Q: How can a small protein grip a site where exposed tryptophans and aliphatic side chains lie among polar groups that water already satisfies? The target is a ChsH2 C-terminal OB-fold domain-containing protein from Nocardiaceae.

Target sequence: MTAILSIPLAPVCRDAQTAEFFDGTARGEFLLRENIGTGELLAPQAAVPDDADYRWMPASGRGRIISWTTVYGRNAERTVVPQHILAVVELDEGPWWWTRLVTDGTEPLTGASVHAEFHKSGEADEHEYVPVFVLD

Starting minibinder, 67 residues: MKLYFEVRMYKKDGLYIASISGLFIGYKEPETVELPAKSLKELLEFIERLARSNKAEIINLRIIELN

A model of the two together, with the target as the first chain:
Amino acid sequence: MTAILSIPLAPVCRDAQTAEFFDGTARGEFLLRENIGTGELLAPQAAVPDDADYRWMPASGRGRIISWTTVYGRNAERTVVPQHILAVVELDEGPWWWTRLVTDGTEPLTGASVHAEFHKSGEADEHEYVPVFVLD
Amino acid sequence: MKLYFEVRMYKKDGLYIASISGLFIGYKEPETVELPAKSLKELLEFIERLARSNKAEIINLRIIELN
């Protein structure tokens, strides 16, 4: 079984607005932004203007593929090769977002069920775990 | 403070496709994904759903024809 080639994740460090999200990924939890007054859920990268109106809440980390795109690069021989897959995912809780999709080389299908895994983005202590999605 | 999605739309192989660029949480450089749809109306609905889910503002929306 041969997986599609995947480049290493780029190192990620938190900031004040993302700190709690990355606390979640470090403990294996996928968090979403929730509007406290309405219950509206947003994807993790949503830039909310006043954090007091929103909180991070645990979510399932599950969803389904809406679409996917192979990102290409060049190998040492300067041949164009696939590097990784980005997928737009509809989360079970409703929000759409995109994320890296890791497969075992199987071509993903629209509608396939996926779930989050959390991978260290670098070797330093300050490098966060980031979500990647995998086929169920 | 706003999250921005840059969108280019085109047709390919009988589908309407949106190429959407924006930042992923924690990353410094934008990434680009594609959304296909069977009609322009459906494509615009998909773009809006993605933008709404992320509270993103759509910018530089362009239609590009490809043969």
């Amino acid at each position: 079984m041969t997986a599609i080639l995947s480049i290493p994740l780029a190192p990620v460090c938190r900031d004040a607005q993302t700190a709690e999200f990355f606390d979640g990924t470090a403990r294996g939890e996928f968090l979403l932004r929730e509007n406290i007054g309405t219950g509206e859920l947003l994807a993790p990268q949503a830039a909310v203007p006043d954090d007091a109106d929103y909180r991070w809440m645990p979510a399932s980390g599950r969803g389904r593929i809406i679409s996917w795109t192979t990102v290409y690069g060049r190998n040492a021989e300067r041949t164009v090769v696939p590097q990784h897959i980005l997928a737009v995912v509809e989360l079970d809780e409703g929000p759409w977002w995109w994320t890296r999709l890791v497969t075992d080389g199987t071509e993903p299908l629209t509608g396939a069920s996926v779930h989050a895994e959390f991978h260290k983005s670098g070797e330093a202590d300050e490098h966060e775990y980031v979500p990647v999605f995998v086929l169920d | 403070m706003k999250l921005y999605f840059e969108v280019r739309m085109y047709k390919k192989d009988g589908l309407y496709i949106a190429s959407i660029s924006g930042l992923f949480i924690g990353y410094k450089e934008p990434e680009t994904v594609e959304l296909p749809a069977k009609s322009l109306k459906e494509l615009l609905e998909f773009i809006e759903r993605l933008a709404r889910s992320n509270k993103a503002e759509i910018i530089n929306l362009r239609i590009i024809e490809l043969n």

A: In principle, by covering the greasy surface while replacing the hydrogen bonds of any water it displaces. All structures and binding changes here come from computation, with nothing measured at the bench. Each mutant carries swaps in the binder and is compared with the parent, the best design so far.

Q: Binder R49 rests on target W96, and K55 on target L42. What does R49Y/K55Y do?

A: The predicted effect is strongly negative, with no reliable placement of the binder. Rigid rings may be poor substitutes for flexible, charged chains here, though either swap could be responsible.

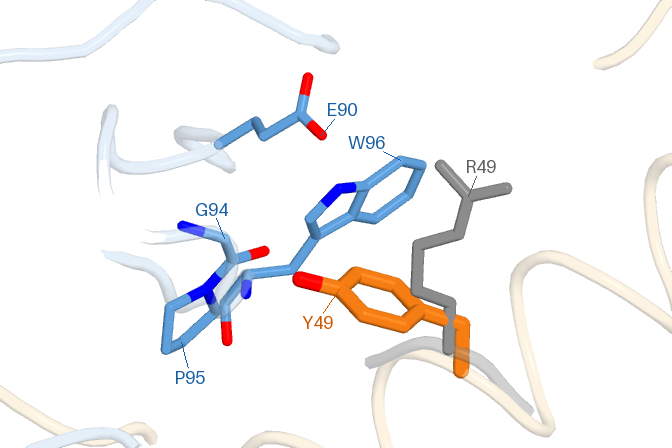
R49Y overlaid on the parent's pose, with the old side chain gray, the new one orange, and target E90, G94, P95 and W96 blue. Each close-up shows one of several predicted models, with close polar atoms joined by dashes; a bond that most other predictions lack is treated as absent in the text.

Q: And G22I/I25F? Binder G22 grazes target W98, while loop residue I25 nestles among target T18, F21, P44 and Q45.

A: The predicted effect is probably negative. I22 meets target W98 and F25 adds target F22 and W97, but binder L50 loses that W97 contact. The extra bulk may unsettle the helix.

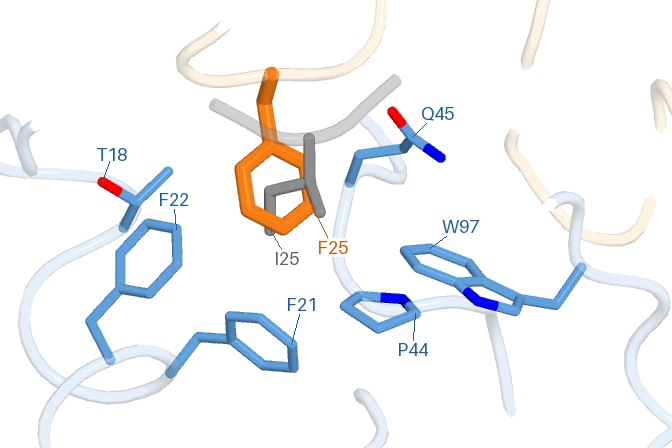
I25F among target T18, F21, F22, P44, Q45 and W97.

Q: In L35A/R52P, the old leucine touches target V88 and the arginine just reaches target L42. What follows?

A: This mutant is predicted to impair binding severely, leaving no trustworthy complex. Proline could disrupt the binder's helix, and alanine may leave a gap beside the third strand.

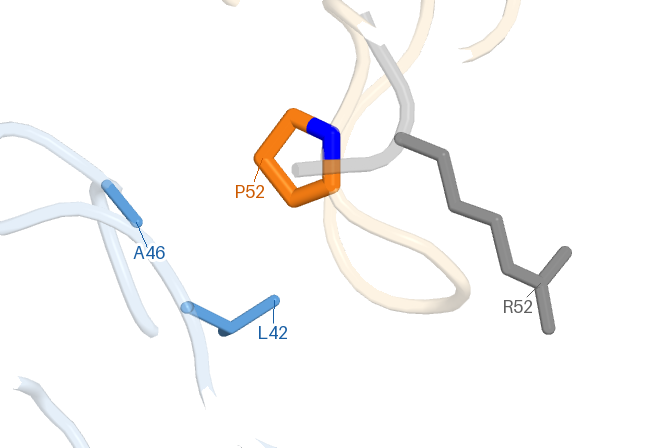
R52P overlaid on the parent's pose near target L42 and A46.

Q: Binder N54 hydrogen-bonds to target Q45 and the W96 backbone, and K55 lies against target L42. How does N54Y/K55R fare?

A: It is predicted to impair binding. The tyrosine bonds to the target backbone at W98 and the arginine at A47, but binder E31 and V33 lose target L86. Local gains seem to cost packing elsewhere.

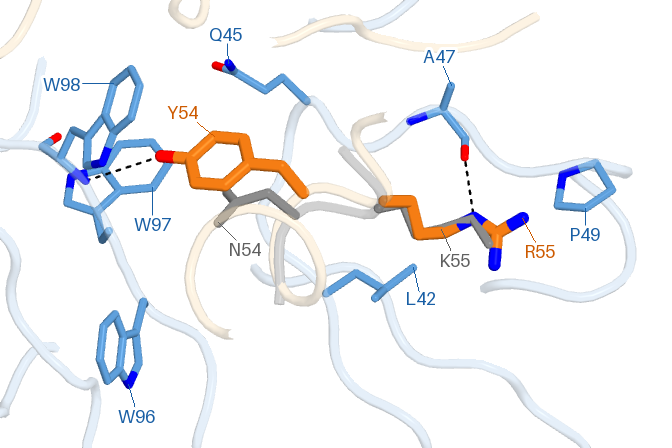
N54Y/K55R with target L42, Q45, A47, W96 and W98.

Q: What about L35T/N54V, changing the leucine on target V88 and that same hydrogen-bonding asparagine?

A: A large negative effect is predicted, and the binder's position becomes uncertain. Valine cannot make asparagine's side-chain hydrogen bonds, and threonine offers less hydrophobic surface than leucine; both may matter.

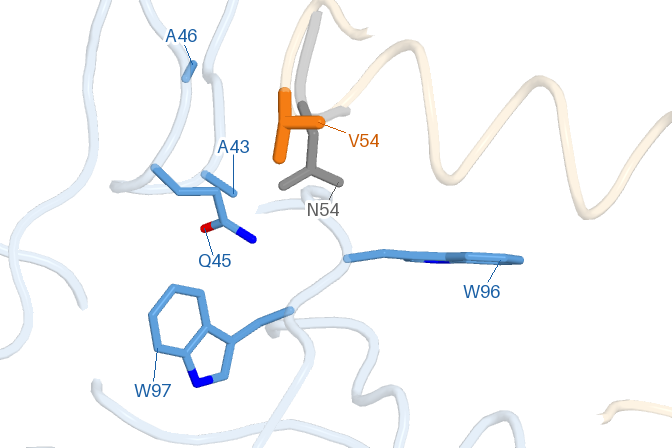
N54V near target A43, Q45 and W96.

Q: I25R/L35Y alters the isoleucine beside target F21 and P44, plus the leucine on target V88. What is the outcome?

A: Binding is predicted to be greatly impaired, and no dependable pose emerges. A charge may be costly in the largely nonpolar hollow that I25 fills.

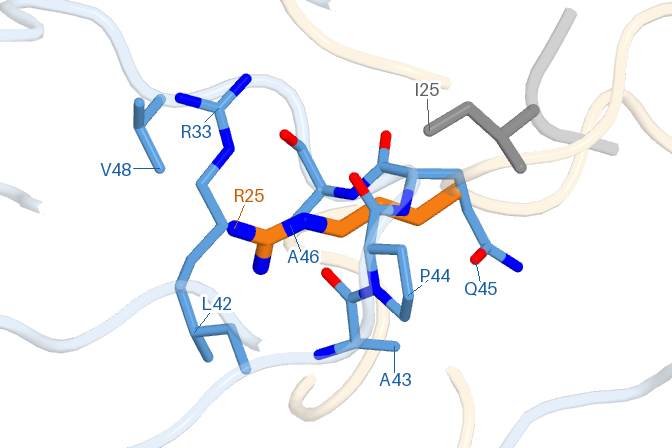
I25R overlaid on the parent's pose near target A43, P44 and Q45.

Q: Suppose the swaps are M1S/L35Y, where M1 only brushes target Q17 and A47, and L35 again starts on target V88?

A: The predicted effect is negative. S1 hardly engages, Y35 lies on target S67, and binder V33 loses target V88. Since this drop is smaller, I25R probably contributes to the previous one.

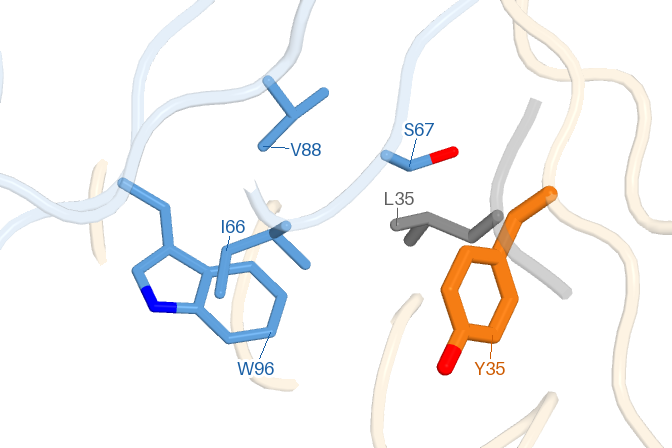
L35Y with target I66, S67, V88 and W96.

Q: Binder F5 leans on target W98, and L50 spans target W96, W97 and W98. What happens when F5L/L50F exchanges their side chains?

A: The exchange is predicted to impair binding. L5 makes no lasting contact, and F50 trades target W97 for V88. The composition is unchanged, so placement appears to count.

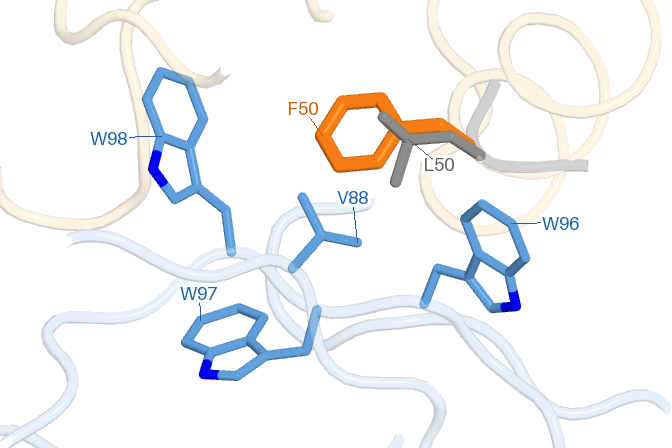
L50F beside target V88, W96, W97 and W98.

Q: And L3F/F5E, on the first strand, where L3 meets target Q45 and F5 meets target W98?

A: Here the predicted effect is negative. F3 merely skims target A47, and E5 has no steady partner. Both mutants lacking a ring at position 5 lose its tryptophan contact, suggesting that the ring is useful.

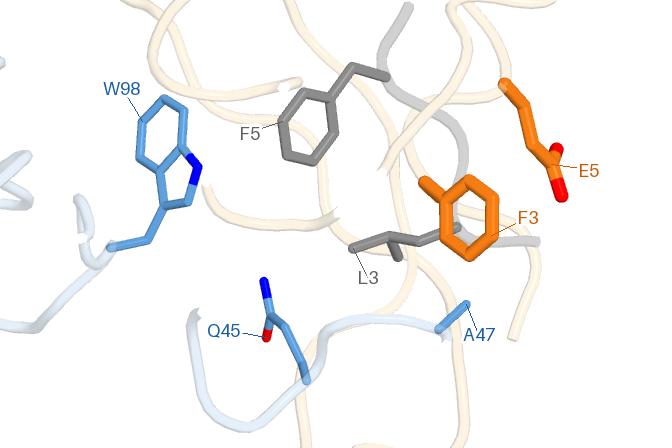
L3F/F5E with target Q45, A47 and W98.

Q: Binder V33 covers target L86, V88 and W98, while S53 hydrogen-bonds to the target backbone at A43 and W96. What of V33L/S53E?

A: It is predicted to impair binding sharply, with no credible docked arrangement. Serine's snug site probably lacks room for a long, charged side chain.

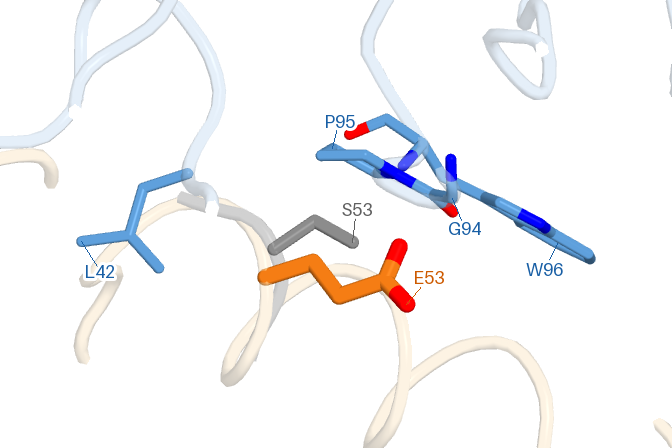
S53E overlaid on the parent's pose near target L42, G94, P95 and W96.

Q: With those same starting contacts, how does V33Y/S53V come out?

A: Its predicted effect is strongly negative too, and the pose is unresolved. Valine lacks serine's hydroxyl, and tyrosine may crowd the target's sheet. Neither mutant separates the two positions.

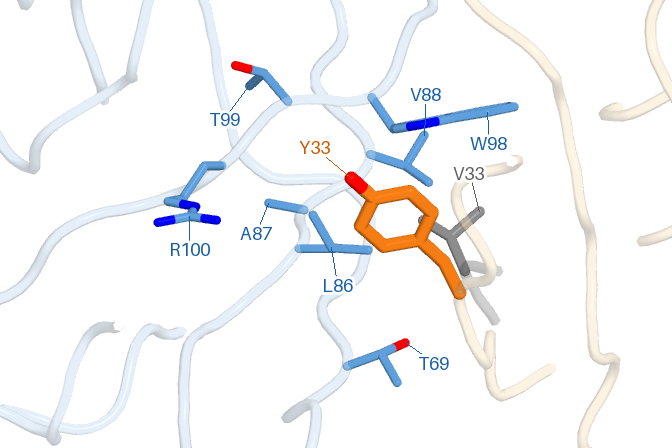
V33Y overlaid on the parent's pose near target L86, V88 and W98.

Q: What does M1R do alone, given methionine's faint contact with target Q17 and A47?

A: It is predicted to improve binding, and this mutant becomes the parent. R1 lies against target Q17 and hydrogen-bonds to it, apparently outweighing the nearby like charge of target R33.

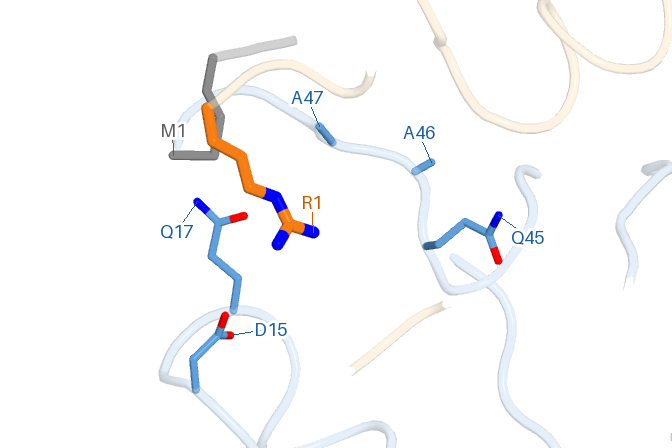
M1R with target D15, Q17 and A47.

Q: F5Y/P36T changes the ring on target W98 and the proline on target S67. What is predicted?

A: The predicted effect is about neutral, so the parent stays. Y5 keeps the tryptophan contact. T36 gains a backbone hydrogen bond to target S67 while binder E34 loses one to target T69, perhaps an even trade.

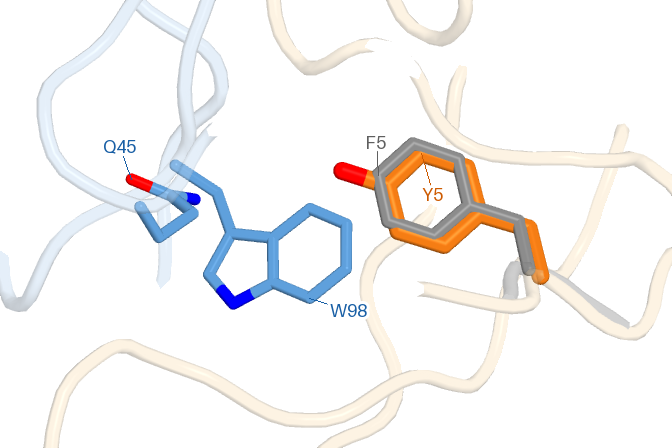
F5Y beside target Q45 and W98.

Q: How about P36K/I63F? P36 sits on target S67, and I63 has no regular target contact.

A: The predicted effect is positive, and both swaps join M1R in the parent. K36 hydrogen-bonds to the backbone of target W68, while F63 stays off the interface. That bond is a plausible cause, but F63 could contribute through the binder's fold.

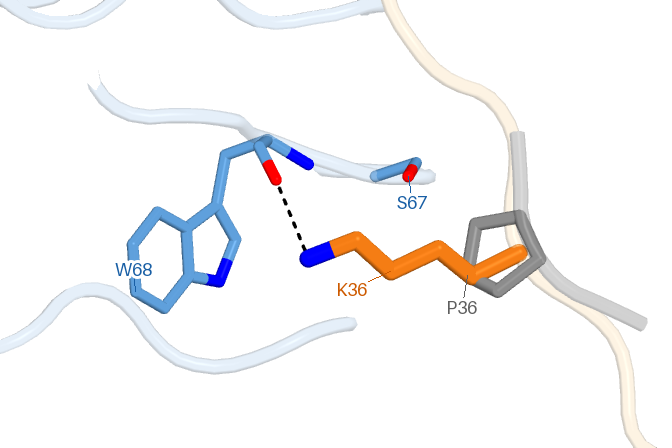
P36K with target S67 and W68.

Q: In this parent, R49 forms a salt bridge with target E90, bonds to the target's G94 backbone and rests on its W96. R52 grazes target L42. What does R49I/R52L do?

A: The pair is predicted to impair binding heavily, and no convincing pose remains. Isoleucine can supply neither of the polar interactions of R49, which may explain the loss.

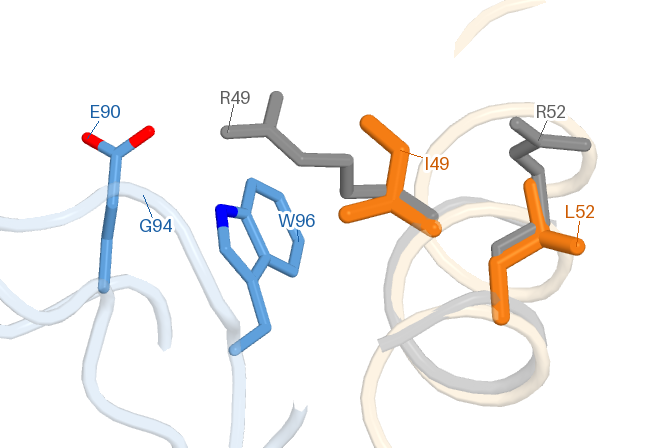
R49I/R52L overlaid on the parent's pose near target E90, G94 and W96.

Q: Binder I25 now sits among target T18, F21, F22, P44 and Q45, with L35 still on target V88. What comes of I25E/L35Y?

A: A strongly negative effect is predicted, and the binder finds no clear position. With L35Y alongside, either charge at position 25 fares badly, suggesting that this hollow prefers a nonpolar side chain.

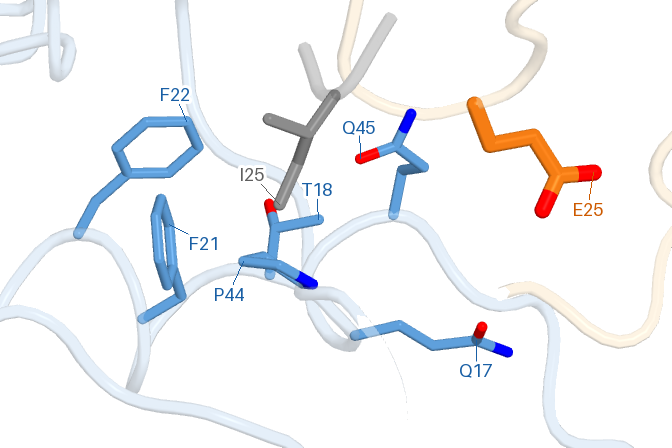
I25E overlaid on the parent's pose near target T18, F21, F22, P44 and Q45.

Q: And G22Y/R49M, replacing the glycine at the edge of target W98 and the arginine paired with target E90?

A: The predicted effect is large and negative. Y22 reaches target Q45 and W98, and M49 still touches target W96, but the salt bridge and backbone bond vanish. Packing alone seems insufficient at 49, although the tyrosine may share the blame.

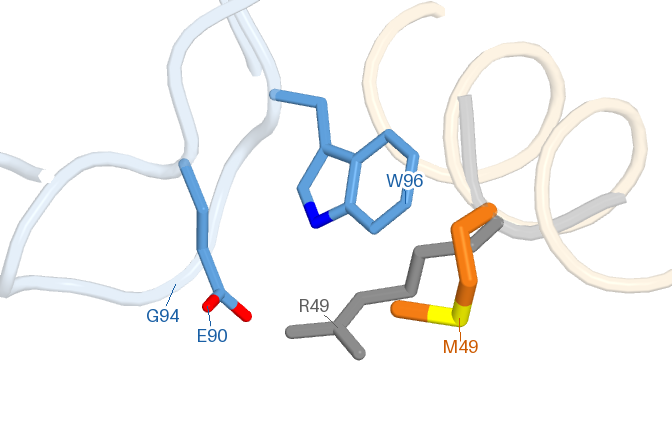
R49M with target E90, G94 and W96.

Q: R49T/S53T changes the partner of target E90 and the serine tucked against target P95 and W96. How does it fare?

A: It is predicted to impair binding greatly, and the binder shifts. T49 retains only packing on target W96, while T53 scarcely reaches target V88 and W96. Even an added methyl may be too much at 53, but losing arginine confounds that reading.

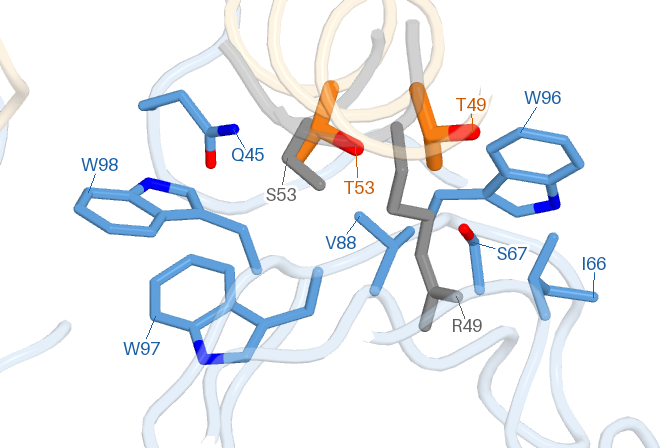
R49T/S53T with the parent overlaid on the new pose, near target V88, W96 and W98.

Q: What happens with G22V/Y27R, where G22 skims target W98 and Y27 rests on target V12?

A: This mutant is predicted to improve binding, and both swaps are kept. V22 settles on target W98, R27 contacts target A10 and V12, and binder L23 gains a backbone hydrogen bond to target W98. Valine may fill a small gap, though neither swap is tested alone.

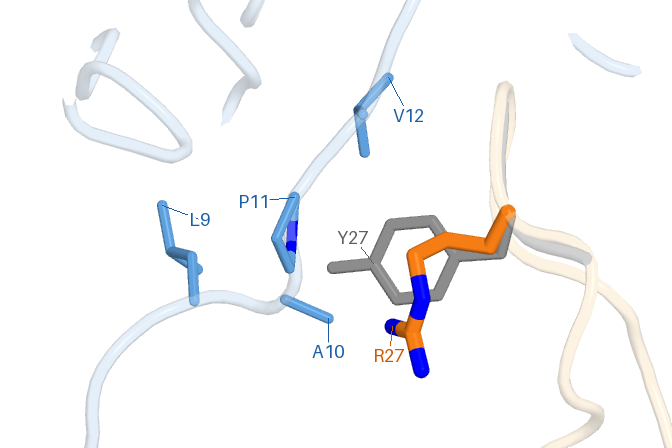
Y27R with target L9, A10, P11 and V12.

Q: Which design ranks highest overall?

A: The one carrying M1R/G22V/Y27R/P36K/I63F, whose predicted effect relative to the start is strongly positive.

Its sequence: RKLYFEVRMYKKDGLYIASISVLFIGRKEPETVELKAKSLKELLEFIERLARSNKAEIINLRFIELN

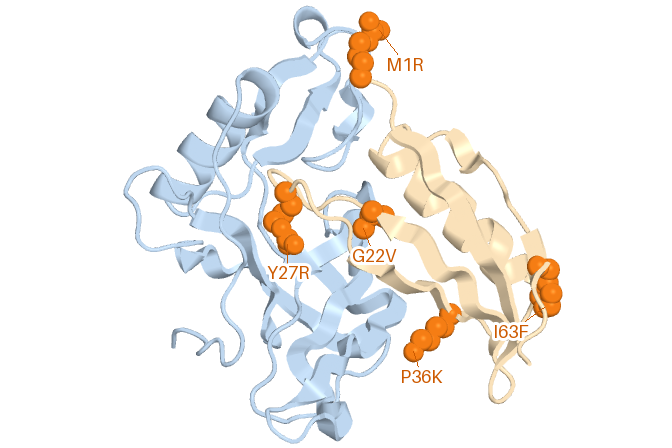
The final complex, with the target pale blue, the binder pale orange and the side chains that differ from the start as orange spheres.

Q: So what does this target want from a binder?

A: The predictions favor a closely fitted hydrophobic cover for target L86, V88, W96 and W98: aromatic rings at binder positions 5, 24 and 46, valines at 22 and 33, and leucines at 35 and 50. Binder I25 suits the hollow by target F21 and P44.

Around that cover, they favor specific polar partners: R49 for target E90, small S53 and the amide of N54 for the target backbone, and long basic side chains at binder positions 1, 27 and 36. They disfavor removing R49, enlarging S53 or V33, charging position 25, replacing L35, or putting proline in the helix. Most of these lessons rest on paired swaps, so each position's share remains an inference.